Side-chain replacements in a minibinder for a Streptomyces carrier domain

The target is a carrier domain-containing protein from Streptomyces.

Target sequence: MSPGASEAYAAICTALTETFGFLESELRPGATFEELDIDSLALLEFALVMGAHLGVHSADTELRPGMTLGEAAEYVATLRSGAETAGTAARPERTPTG

Starting minibinder: GPSRAELEEEVERLQERLSDKLRRLVAQGGRRGYSRRQADRMLERIMTAAYDMVDSGDPDAERFLDQIRRAIAAN

Structure prediction before any mutation:
Amino acid sequence: MSPGASEAYAAICTALTETFGFLESELRPGATFEELDIDSLALLEFALVMGAHLGVHSADTELRPGMTLGEAAEYVATLRSGAETAGTAARPERTPTG
Amino acid sequence: GPSRAELEEEVERLQERLSDKLRRLVAQGGRRGYSRRQADRMLERIMTAAYDMVDSGDPDAERFLDQIRRAIAAN
């Protein structure tokens, strides 16, 4: 798991603990939200909590009950990488044409 | 596409539907995250986001409302 994904995974687990009361021992990267009894309604709230934690737009955090926590962490890490590029001086090495 | 006024009316309707759905889920019990306190927090958090997106003219507002609608229907 990449450093960005590891950081996102920690944030996801923190949010699950705080939002739904999970013990950290109940959480692992291979578990799905569905297996944790987190349905689509709970995921909507969770996506909003995660968006606030990570500074990403909540509509961009499209989580599905069938996703694993590790997959969600990779997805969130990708969103954060895009948001940081837009909000920081981290310039691409190549010059885009448009 | 829907006007801002149409989206505002849709948000109000979804608030009622989501509130009714969450009350039923709390009454059924058994699911993590569906205590009365958590359901109230879920409703407030989701609907505040929906109102904010519509009010700001967020281009993803309609998509977010569709997600709410689908989640209500799925449960």

All structures and binding outcomes here are computed predictions, and none has been measured in an experiment.

Round 1. What does Y34->K/N75->H, in the binder's first loop and at its C-terminus, do to the starting design, our reference? Prediction: stability is essentially unchanged. Y34 packs against and hydrogen-bonds to target D39, and lysine substitutes a salt bridge. H75 gives up asparagine's contact with target L41 but hydrogen-bonds to D39. Both newcomers offer this acid a polar partner, which may explain the even trade. Neither is kept.

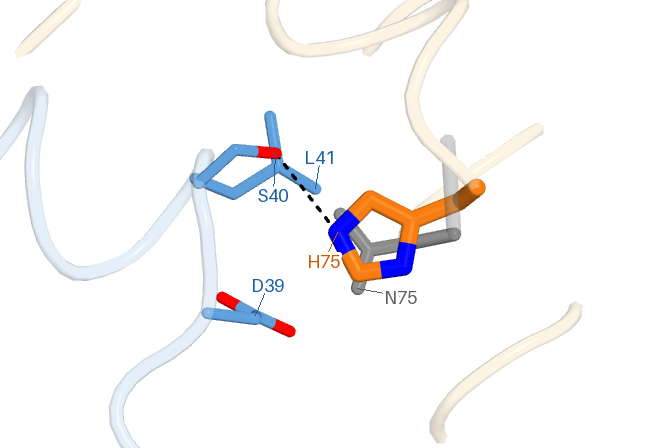
N75->H near target D39, S40 and L41, with the old side chain gray, the new one orange and target residues blue. In every panel, a dashed line is a polar contact in that particular model; the text goes by what most predictions agree on, which may be fewer bonds.

Round 2. How does Q38->R, in the binder's second helix, fare? Prediction: the complex is about as stable as before. Glutamine hydrogen-bonds to the backbone of target T19, whereas arginine lies against target F20 and forms a salt bridge with target E45. The gain seems only to repay the loss, and the reference stands.

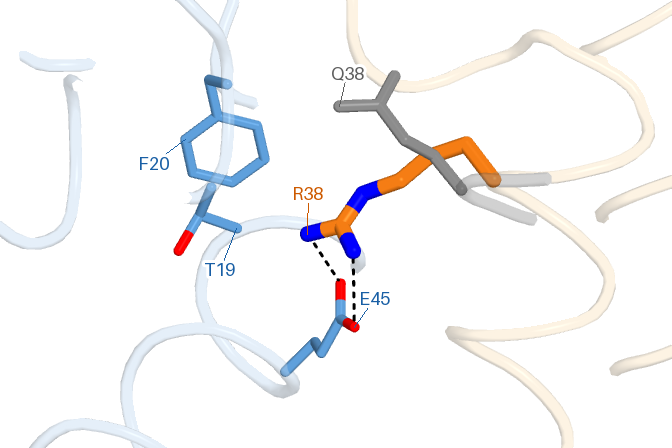
Q38->R with target T19, F20 and E45.

Round 3. What follows from A71->M in the binder's third helix? Prediction: it destabilizes the complex. Alanine sits against target S40 and L41, while methionine keeps S40 and exchanges L41 for L44. A small side chain probably lets this helix lie closer to the target, so alanine stays.

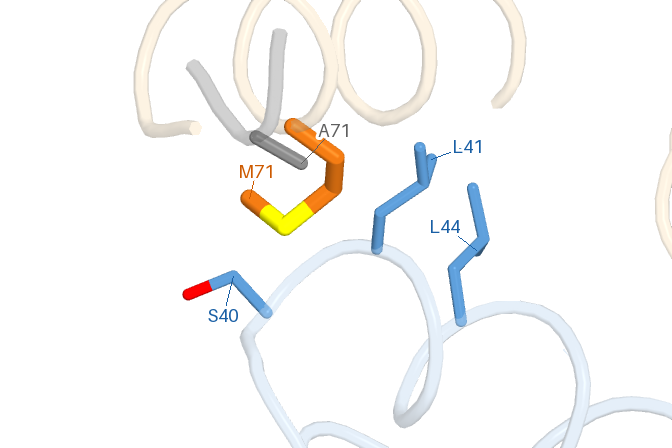
A71->M with target S40, L41 and L44.

Round 4. What about I46->L/R63->K, in the second and third helices? Prediction: no appreciable change. Leucine covers target L44 and L48, as isoleucine does. Lysine retains arginine's hydrogen bond to the backbone of target A59 and its salt bridge with target E62, but loses the one with target D60. Preserving hydrophobicity and charge appears sufficient here. The reference remains.

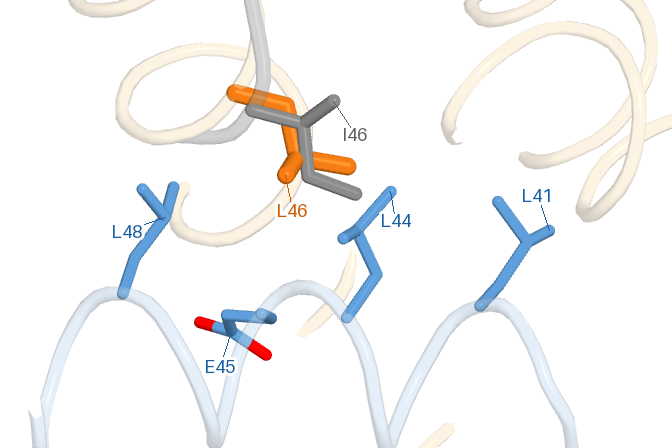
I46->L with target L41, L44, E45 and L48.

Round 5. What happens with D60->G in the binder's third helix? Prediction: the complex is stabilized. The binder's aspartate rests on target A59, close to the target's own D60, which is also negative. Glycine only grazes target H57 and A59, and binder Q67 gains a hydrogen bond to the A59 backbone. Relief of charge repulsion likely outweighs the lost packing. This design becomes the reference.

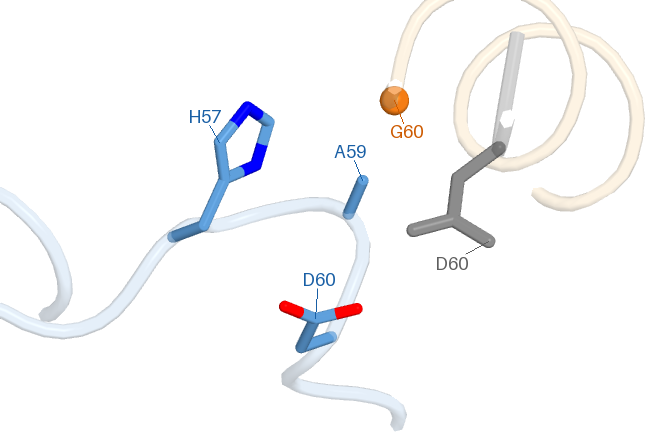
Binder D60->G with target H57, A59 and D60.

Round 6. Where does L25->V/N75->L, in the first helix and at the C-terminus, leave us? Prediction: with a destabilized complex. L25 brushes target L41, and the shorter valine makes no lasting contact. L75 keeps asparagine's contact with L41 but loses target D39, an acid to which a hydrocarbon offers little. Either loss could be responsible, and both replacements are dropped.

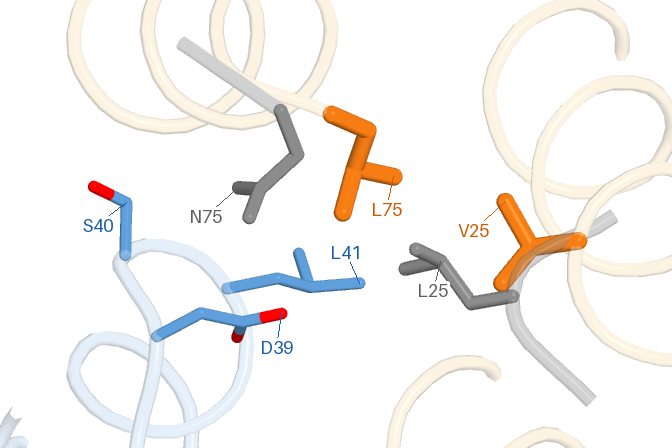
N75->L and L25->V with target D39, S40 and L41.

Round 7. What is the effect of G33->L/R45->T, in the first loop and second helix? Prediction: the pair strongly stabilizes the complex. Glycine has no steady contact, but leucine settles against target F20 and I38. Threonine gives up arginine's salt bridge with target E45, still touches that residue, and adds target L48. Binder R32 and Q67 also gain hydrogen bonds to the target backbone. Burying more hydrophobic surface is a plausible cause, though the credit cannot be divided. Both replacements enter the reference.

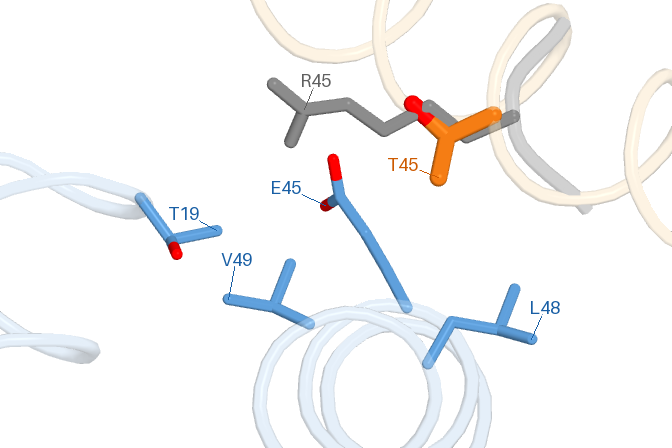
Binder R45->T with target T19, E45, L48 and V49.

Round 8. How does the complex respond to M42->A in the second helix? Prediction: it is destabilized. Methionine spreads across target L41, A42 and E45, while alanine scarcely reaches E45. The long, flexible side chain apparently fills space that a methyl group leaves empty, and a new hydrogen bond from binder Y34 to the target backbone does not compensate. M42 is retained.

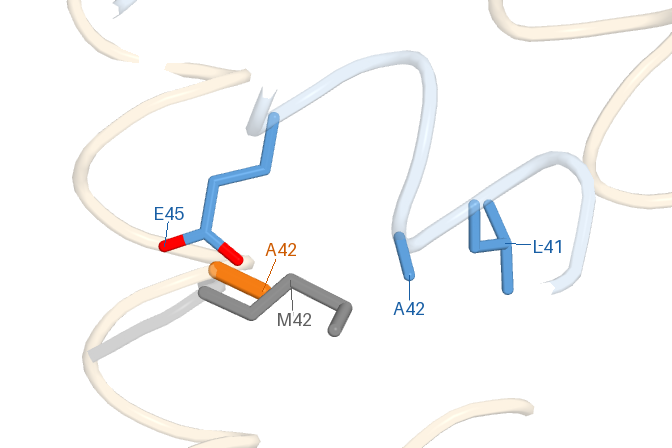
M42->A with target L41, A42 and E45.

Round 9. And Q38->E/M42->A, both in the second helix? Prediction: together they greatly destabilize the complex. Alanine again forfeits methionine's packing, and glutamate loses the faint contact that Q38 now has with target F20. The penalty exceeds that of M42->A alone. So small a contact hardly explains the difference, although added negative charge near an acidic target might contribute. The pair is discarded.

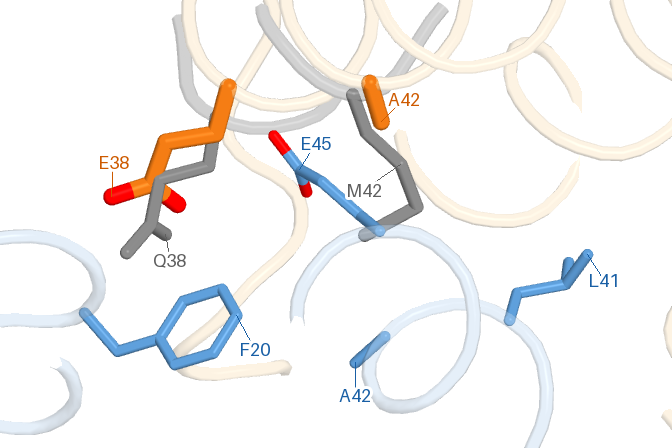
M42->A and Q38->E with target F20, L41, A42 and E45.

Round 10. What does the charge reversal D20->R do in the first helix? Prediction: stability stays about level. Neither side chain makes steady contact with the target. Positive charge seems to bring little without a partner in reach, and the reference is unchanged.

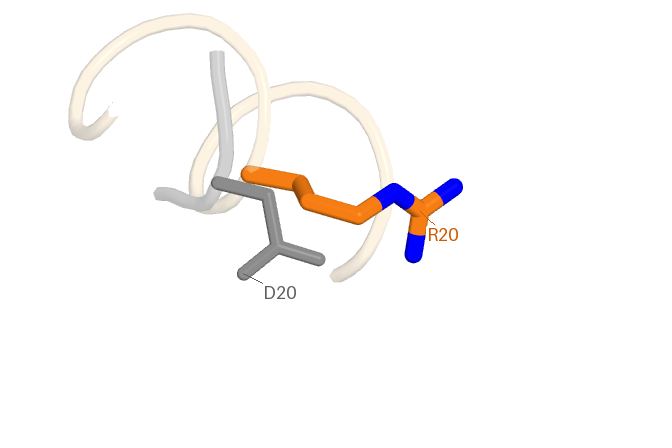
D20->R, with no target residue near enough to draw.

Round 11. What comes of L33->R/N75->D, in the first loop and at the C-terminus? Prediction: severe destabilization. Arginine abandons leucine's packing on target F20 and I38. Aspartate, replacing an asparagine that rests on target D39 and L41, brings a like charge close to D39. Binder R31 also loses its salt bridge to that acid. Lost hydrophobic contact and new repulsion may both matter, and neither replacement is adopted.

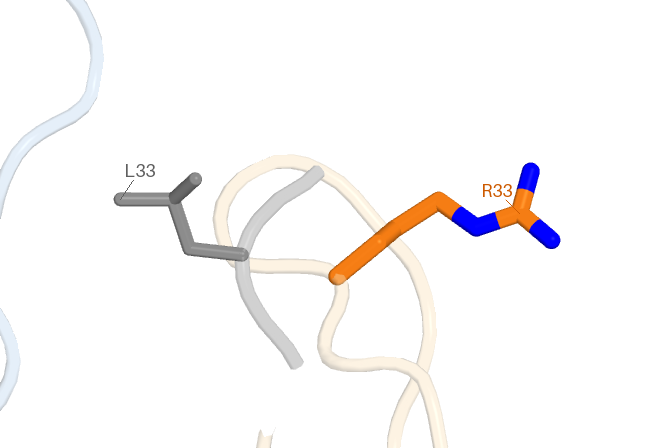
L33->R, with the old binder overlaid on the new pose and no target residue near enough to draw.

Round 12. How about R32->D/A74->W, in the first loop and third helix? Prediction: these destabilize the complex. R32 forms a salt bridge with target E26, lies on target F22 and hydrogen-bonds to target G21 and D37. Aspartate, short and negative, keeps none of this. A74 just touches target S40, and tryptophan finds no steady partner. Losing arginine is the likelier cause, though it is not tested alone. The reference holds.

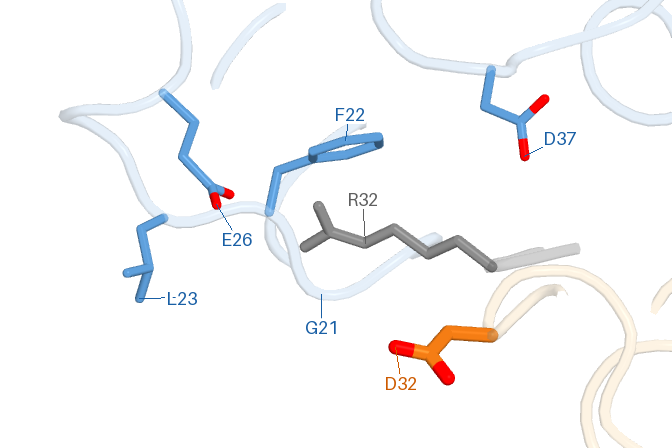
R32->D with target G21, F22, L23, E26 and D37.

Round 13. What does Q38->E do by itself? Prediction: it leaves stability much the same. Glutamine skims target F20, and glutamate skims T19 and F20. With arginine also neutral in round 2, this position looks tolerant, so the larger penalty in round 9 seems to depend on the combination with M42->A. Glutamine stays.

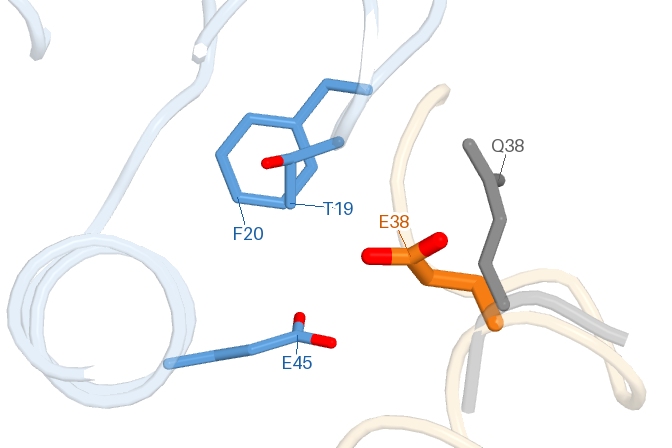
Q38->E with target T19, F20 and E45.

Round 14. What results from R32->M/I46->P, in the first loop and second helix? Prediction: the complex is sharply destabilized. Methionine merely rests on target D37, without arginine's salt bridge or hydrogen bonds. At position 46, contact shifts from target L44 and E45 to L44 and L48, but proline lacks the backbone NH that a helix needs and may distort it. Both changes could contribute, and both are set aside.

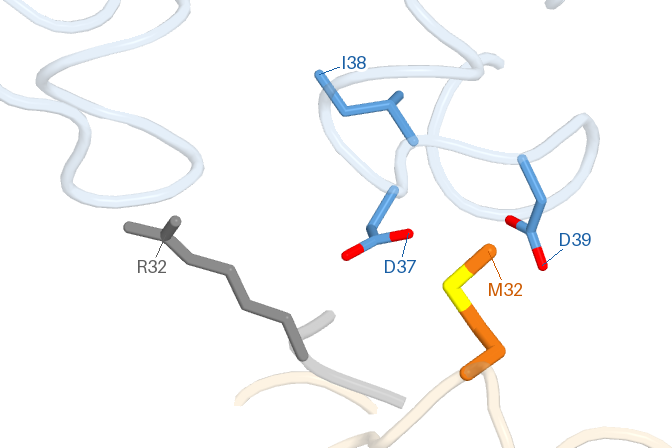
R32->M with target D37, I38 and D39, the old binder overlaid on the new pose.

Round 15. What should we expect from L25->M/Y34->W, in the first helix and the loop after it? Prediction: a large destabilization. Methionine packs against target L41, which leucine only brushes. Tryptophan touches both L41 and target D39 but loses tyrosine's hydrogen bond to the acid. Extra packing apparently cannot replace that bond, although methionine may share the blame. We keep the reference.

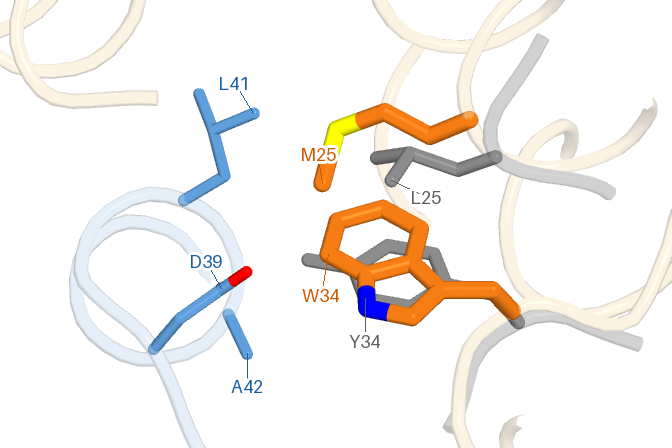
Y34->W and L25->M with target D39, L41 and A42.

Round 16. How does E10->L in the first helix turn out? Prediction: it destabilizes the complex. Neither residue has a steady target contact. Elsewhere, binder F64 loses target L44 and binder K21 gains a salt bridge with target D39, among other shifts, but the contacts give no clear explanation. E10 remains.

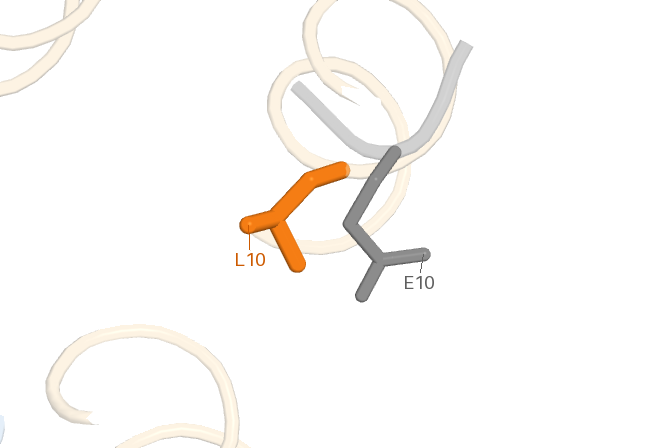
E10->L, with the old binder overlaid on the new pose and no target residue near enough to draw.

Round 17. What does Y34->S/R63->T bring to the first loop and third helix? Prediction: the complex is heavily destabilized. Serine has a hydroxyl like tyrosine's but is probably too short to deliver it, and contact with target D39 vanishes. Threonine rests on target A59 in place of arginine's salt bridge with target D60. Each removes a partner for a target acid, so neither can be singled out. They are not carried forward.

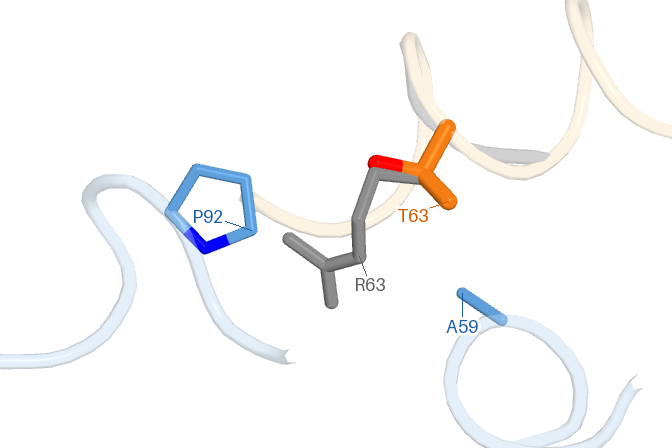
R63->T with target A59 and P92, the old binder overlaid on the new pose.

Round 18. What does Y34->L do on its own? Prediction: it strongly destabilizes the complex. Leucine loses both the packing and the hydrogen bond with target D39, and binder R31 loses target D37. Tryptophan and serine also fail to bond to D39, whereas lysine in round 1 pairs with it. This suggests that position 34 needs a polar group placed within reach of the acid. Tyrosine is kept.

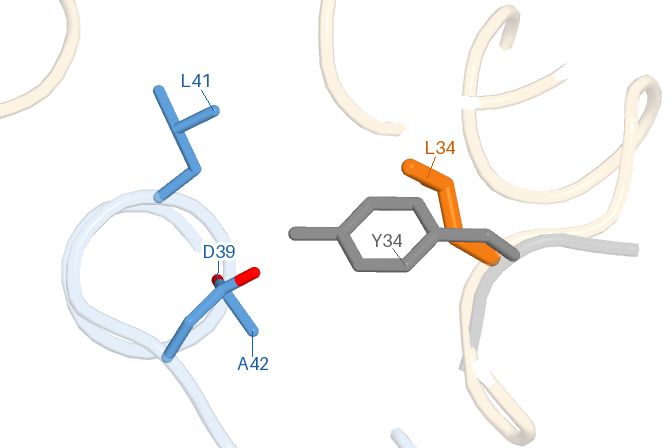
Y34->L with target D39, L41 and A42.

The best design overall comes from round 7. It carries G33->L/R45->T/D60->G and is predicted to form a far more stable complex than the starting design, with a confidently modelled interface.

Final sequence: GPSRAELEEEVERLQERLSDKLRRLVAQGGRRLYSRRQADRMLETIMTAAYDMVDSGDPGAERFLDQIRRAIAAN

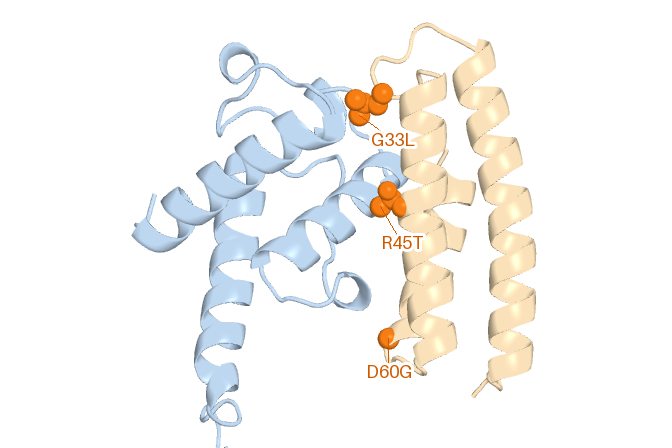
The whole final complex, with the target pale blue, the binder pale orange and side chains that differ from the start as orange spheres.

What does this target want from a binder? The predictions favor hydrophobic packing on the helix bearing target L41, L44 and L48. Binder M42 supplies reach, I46 and F64 cover L44, T45, A49 and F64 meet L48, and position 71 is better as alanine than methionine. Binder L33 covers another hydrophobic patch at target F20 and I38, though its benefit is seen only together with T45.

Around this core, the predictions favor positive or hydrogen-bonding partners for the target's acids: binder R31 for D37 and D39, R32 for E26, R63 for D60 and, with the clearest support, Y34 for D39. Binder positions 20 and 38 tolerate either charge when changed alone.

They disfavor an acid at binder position 60, and probably at 32 and 75, as well as shortening M42 or putting a residue at 34 that cannot bond to target D39. Proline in the second helix is also suspect.